User: The target is the PsbP protein from Flavobacteriaceae.

Target sequence: MKKIIFTLLLVSMSTLIVDAQEWITYKSTELGYSARFPVEPEFQTQGVSTAVGELQMKMAMATPNTEDDDNLIYSVIRSEYPGEGFIDATDDFIKNVLDGAIEGAVTNVQGTKIYDESVSFNNYPARYVKIEITGAFLYLNAYLVENMIYITQVICTPENDKNTSIKKFQESFELIKVK

Starting binder: DDDDDDDEMVLSILKIFKDRVDKNPKLSDDEKDSAKSYMENLVEEILETPDDEEKKELIKELFKILLVFLYIESQ

The two are predicted to dock like this:
Amino acid sequence: MKKIIFTLLLVSMSTLIVDAQEWITYKSTELGYSARFPVEPEFQTQGVSTAVGELQMKMAMATPNTEDDDNLIYSVIRSEYPGEGFIDATDDFIKNVLDGAIEGAVTNVQGTKIYDESVSFNNYPARYVKIEITGAFLYLNAYLVENMIYITQVICTPENDKNTSIKKFQESFELIKVK
Amino acid sequence: DDDDDDDEMVLSILKIFKDRVDKNPKLSDDEKDSAKSYMENLVEEILETPDDEEKKELIKELFKILLVFLYIESQ
């Protein structure tokens, strides 16, 4: 018991040292992306019910110490849709997929959409969204890469709104070669 | 002042969470009750915590749980 507790403390200390000095590059060839987080992210897989069926949501979430970062949470979420509907998908179909994801998020937090901008990301359709809820802002970017949707999120309080780590995180998101 | 704003936020998030748990068809009644009780206890702890730093660490846990439930239902 004492040895197990000591080992856990050492691992925690190593993580804190890295987090305090420089952001961590998380890279997953399985999930097809990399992003930089202020601390080591935690991972979770959740089943999700959608209009097209049950999907697996792969979540990475980082919650840095308040003293070390301006934001409450950073996350990257990947979900995979059934691929059949995306073969030769029209622009309208793609727009409807992104619209559904964004309106779903807005409705589920009972929030107000402050902006929602259509952009191109590596020639993939994407949306940059900001949502207001009571006492917080949710920055949400959605990227539709073939039949995969990636969502990057940052949550902050109003007094820390528009801090430089929001853009730093969102711009760190990169697609990587899936093999 | 600032405590009142945090308290309003935390109570609003609890309301959102309970609504989403109640509407989740994949949870049994016992699982719904357990999830709501967990969040109620966390919110009570936040509201009773006088230290601003400790309170903010608990608020981060609150948002972590909200994000997990936000996407479970909606996709």

Advisor: All structures and binding outcomes here are computed, not measured.

User: In the binder's third helix, K60 hydrogen-bonds to the target's P64 backbone and T66, while L70 rests against its A105, N108 and V109. Does K60Q+L70Q improve binding?

Advisor: Yes, predicted binding goes up, and this design becomes the template. The binder shifts: Q60 bonds to the backbone of target P64 and L72, and Q70 meets target M57. Glutamine's amide may suit that exposed backbone, but neither replacement can be credited alone.

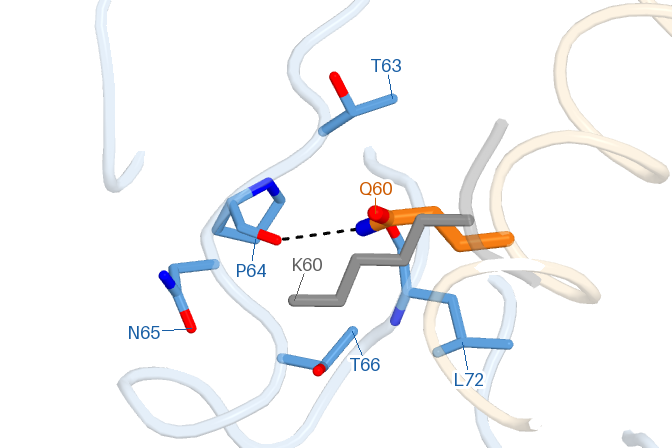
K60Q near target T63, P64, T66 and L72, with the old side chain gray, the new one orange and target residues blue. Dashes in these pictures mark polar contacts in a single prediction; the discussion ignores those that don't recur across predictions.

User: Binder L66, in the same helix, touches target V109. What is the impact of L66K?

Advisor: Predicted binding strength falls sharply, and no reliable bound arrangement emerges. A charge is probably unwelcome against valine's nonpolar side chain.

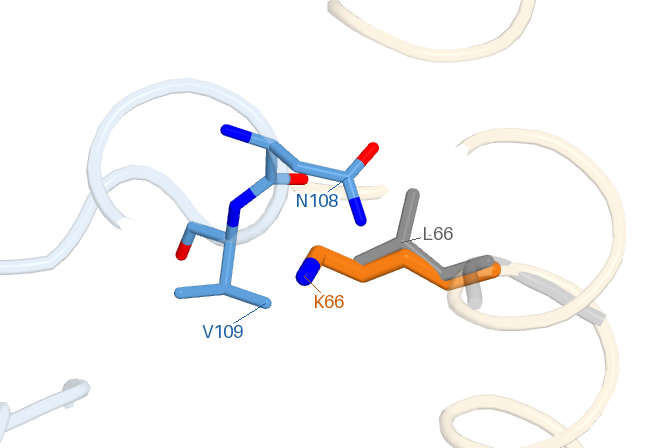
L66K overlaid on the template's pose, beside target N108 and V109.

User: Binder S12, in the first helix, hydrogen-bonds to target Q110, and Q60 bonds to the backbone of target P64 and L72. Does S12Q+Q60F leave binding better or worse?

Advisor: Far worse, by prediction, with the binder's placement uncertain. Phenylalanine cannot make glutamine's side-chain hydrogen bonds, though the larger residue at 12 could also be responsible.

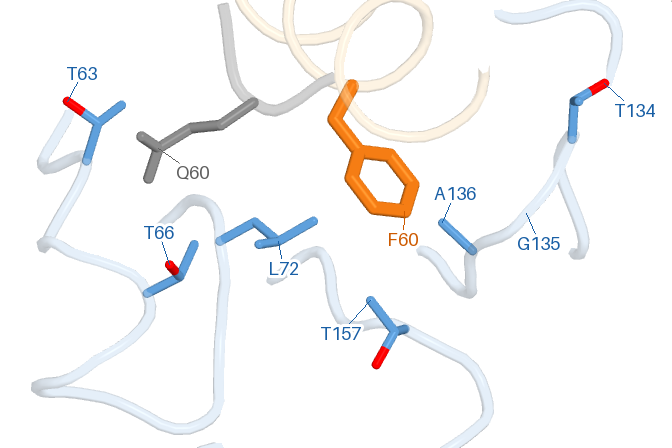
Q60F near target T63, T66 and L72.

User: The first helix's M9 lies against target I133, T134 and G135, and Q60 holds the target's backbone. Is M9Y+Q60K a stronger or weaker candidate?

Advisor: Neither; it is predicted to be equivalent, so the template stays. Y9 bonds to the backbone of target V109, while K60 keeps the bond to P64 but not to L72. Gains and losses may cancel.

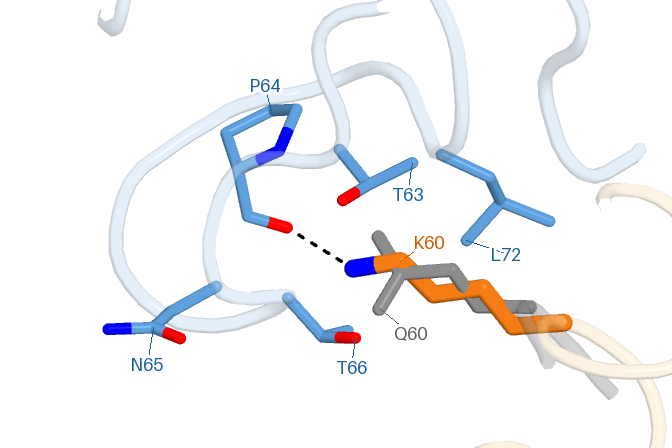
Q60K near target T63, P64 and L72.

User: F63, in the binder's third helix, contacts target I133, A136 and I155. Would F63L tighten or loosen the grip?

Advisor: Tighten it, in the prediction, and L63 joins the template. It nestles against target L72 and I155, and binder V68 gains contact with target Q46 and M59. A smaller hydrophobic side chain may let the helix settle better.

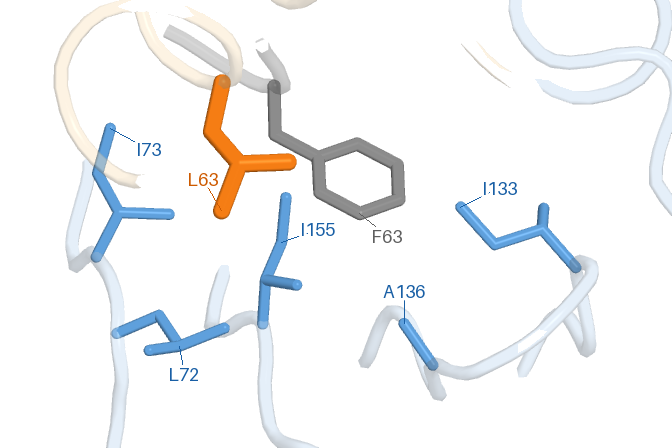
F63L among target L72, I73, I133, A136 and I155.

User: Binder M9 now touches target T134 and G135, and E73, in the tail, grazes target S49. How does M9I+E73M fare?

Advisor: It fares far worse computationally. I9 retains only G135, M73 still grazes S49, and binder L63 and V68 lose packing. Branched isoleucine may fit less well than flexible methionine, but its effect is not isolated.

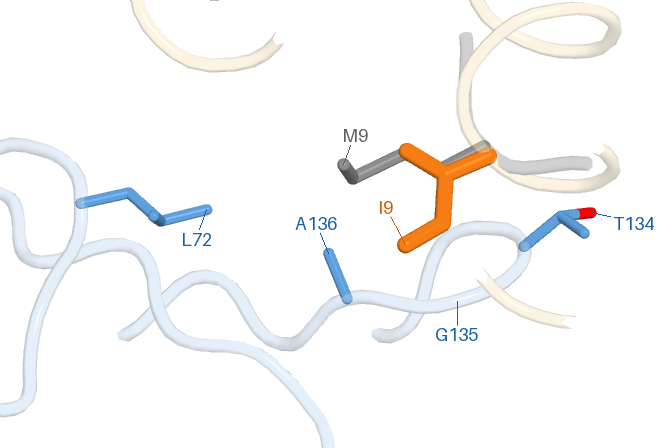
M9I near target T134 and G135.

User: In the first helix, D2 sits near the like-charged target E159, and S12 touches target T134. Does D2H+S12L improve binding?

Advisor: No, it is predicted to bind much worse. H2 has no lasting contact, L12 only brushes target Q110 and T134, and the binder shifts, with L63 and L67 leaving target I155. Bulk at 12 may outweigh any relief from repulsion.

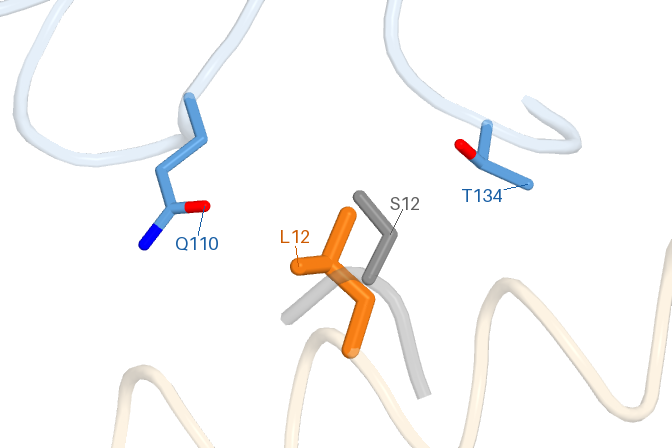
S12L near target Q110 and T134.

User: Further along that helix, I16 rests on target V109 and Q110, and D19 hydrogen-bonds to that Q110. What is the impact of I16V+D19S?

Advisor: Computed binding strength decreases. V16 keeps only Q110, S19 has no stable partner, and the binder moves. Both shorter side chains probably lack the reach needed here.

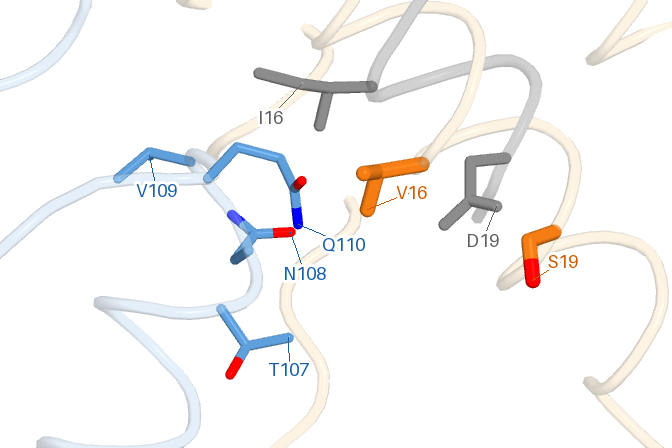
I16V+D19S near target N108, V109 and Q110.

User: Binder L66 now only skims target N108 and V109. Does L66E leave binding better or worse?

Advisor: Far worse in the prediction, with no dependable placement. Both charges fare badly here, suggesting that leucine's hydrophobicity matters despite its light contact, perhaps for the binder's own fold.

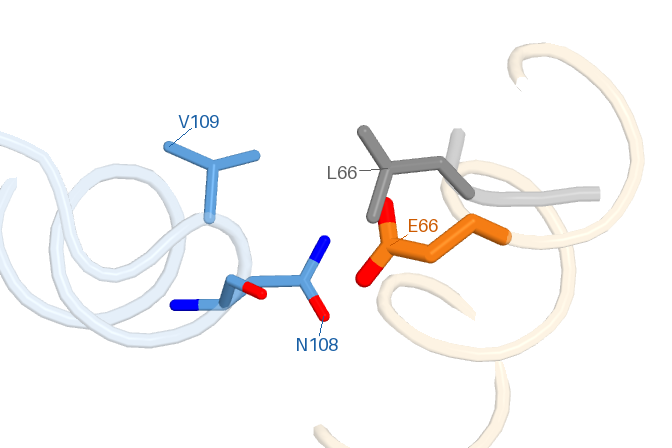
L66E overlaid on the template's pose, beside target N108 and V109.

User: Its neighbor L67 sits against target M61, I73 and I155. Is L67E a stronger or weaker candidate?

Advisor: Stronger, the prediction suggests, and it becomes the template. Binder E67 still touches target I155 and adds hydrogen bonds to target S75 and Q153. This largely hydrophobic strand surface apparently offers polar partners that leucine cannot use.

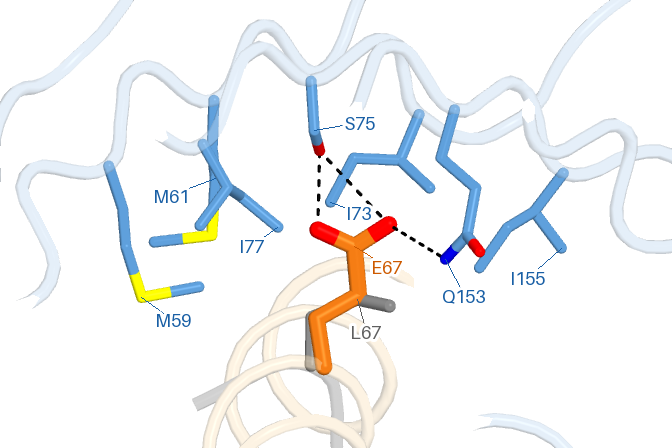
L67E among target M61, I73, S75, Q153 and I155.

User: Binder I16 contacts target V109 and Q110, and K56, in the third helix, leans on target T66. Would I16V+K56L tighten or loosen the grip?

Advisor: Loosen it greatly, by prediction, leaving no trustworthy complex. Valine at 16 again accompanies a loss, though leucine may also be a poor neighbor for the target's polar loop.

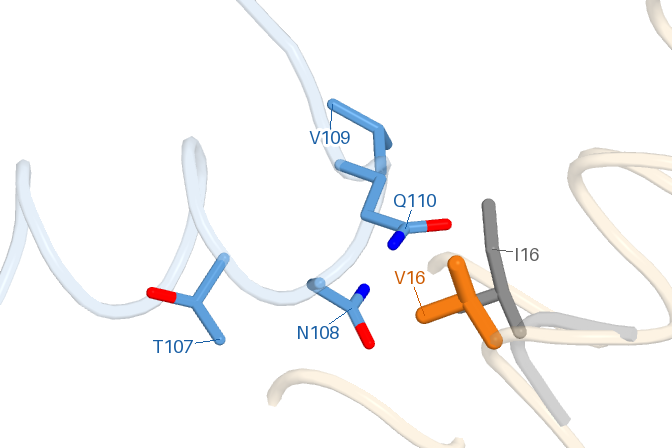
I16V near target V109 and Q110.

User: Binder I16 has those same contacts, and binder E67 bonds to target S75 and Q153. How does I16M+E67D fare?

Advisor: It is predicted to fare far worse, without a convincing bound position. Aspartate may be too short to reach glutamate's partners, but methionine at 16 could share the blame.

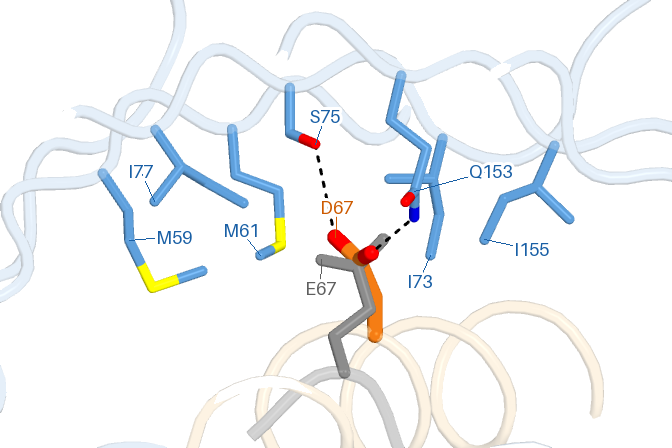
E67D near target S75, Q153 and I155.

User: Binder Q60 touches target T63 and bonds to the backbone of target P64 and L72. Does Q60H improve binding?

Advisor: No, predicted binding stays about the same, and Q60 remains. Histidine keeps T63 and the P64 bond, so the bond to L72 seems dispensable.

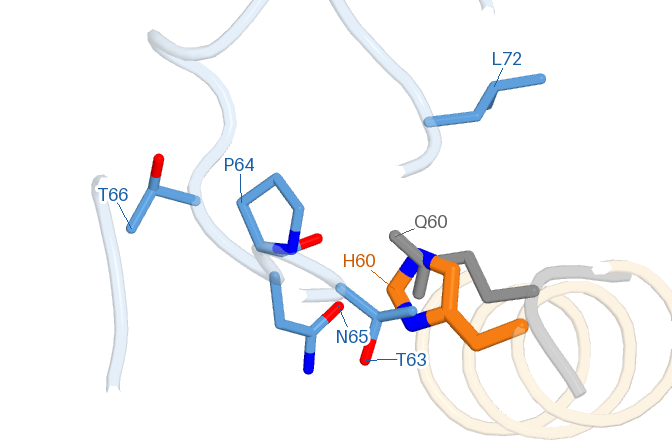
Q60H near target T63, P64 and L72.

User: Y71, ending the third helix, sits among target M57, I77, A105, L140 and I151 and hydrogen-bonds to Q153. Binder I72, just beyond it, touches target Q46 and V48. What is the impact of Y71F+I72D?

Advisor: Predicted binding strength increases, and both enter the template. F71 fills the same pocket without the Q153 bond, while D72 keeps V48 and a backbone bond to target N108. The greasy pocket may prefer a ring with no hydroxyl, though either replacement could drive the gain.

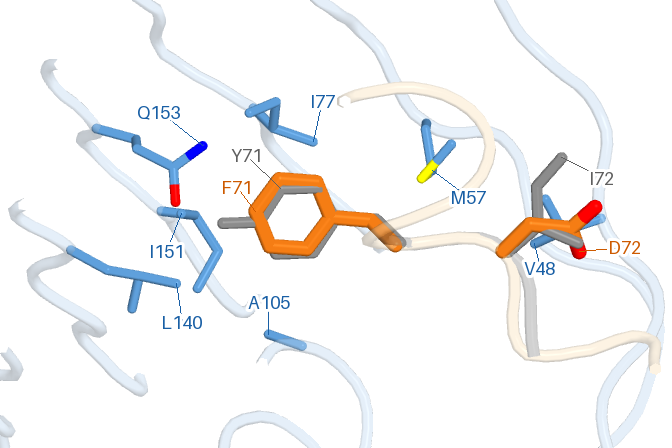
Y71F+I72D among target V48, M57, I77, L140, I151 and Q153.

User: V68, in the third helix, contacts target Q46 and M59. Does V68K leave binding better or worse?

Advisor: Neither; computed binding looks about equal, so V68 stays. Lysine keeps those contacts and adds hydrogen bonds to target Q44 and Q46. Binder R20 loses its bond to the backbone of target N108, possibly offsetting them.

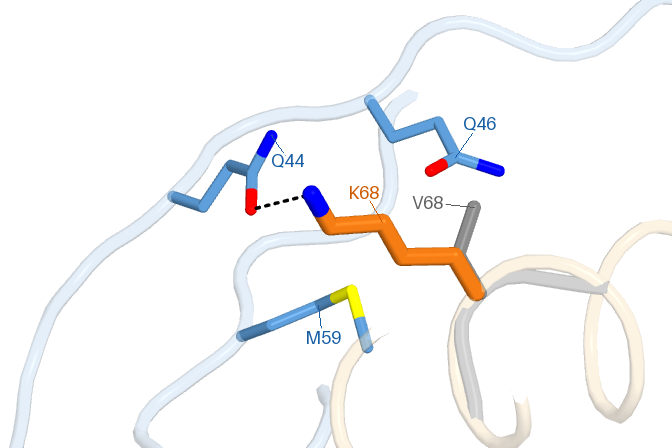
V68K near target Q44, Q46 and M59.

User: D5, in the first helix, has no persistent target contact, and V68 touches target Q46 and M59. Is D5E+V68K a stronger or weaker candidate?

Advisor: Neither; it is predicted to be equivalent, and the template is unchanged. K68 bonds as before, and E5 merely grazes target G135, apparently adding little.

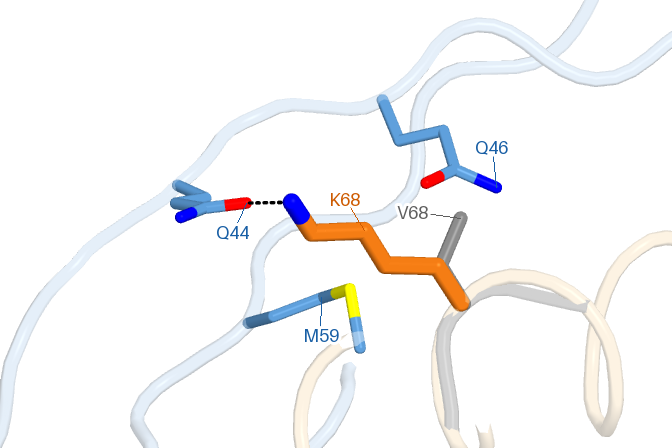
V68K beside target Q44, Q46 and M59.

User: Which design is best overall, and what does this target want?

Advisor: The best carries K60Q+F63L+L67E+L70Q+Y71F+I72D and is predicted to bind far better than the start, with a confidently modelled interface.

Final binder: DDDDDDDEMVLSILKIFKDRVDKNPKLSDDEKDSAKSYMENLVEEILETPDDEEKKELIQELLKILEVFQFDESQ

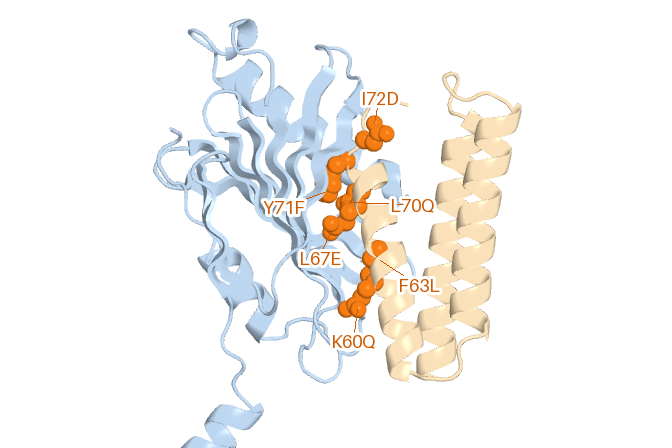
The whole final complex, with the target pale blue, the binder pale orange and side chains that differ from the start as orange spheres.

The binder's third helix carries most of the interface. The predictions favor a hydrogen-bond donor at 60 for the backbone of target P64, leucine over phenylalanine at 63, leucine at 66 against target V109, and glutamate at 67 reaching target S75 and Q153. They also favor Q70, which ends up bonding to target A105 and Q153, and F71 in the hydrophobic pocket beside D72, though these three arrive in paired replacements. Position 68 accepts valine or lysine.

On the first helix, the predictions favor keeping M9, a small S12 and I16 along the target's T134 and Q110 loops. The clearest thing to avoid is a charge at 66. Bulk at 12, valine or methionine at 16, phenylalanine at 60 and aspartate at 67 also look risky, although each appears only alongside another replacement.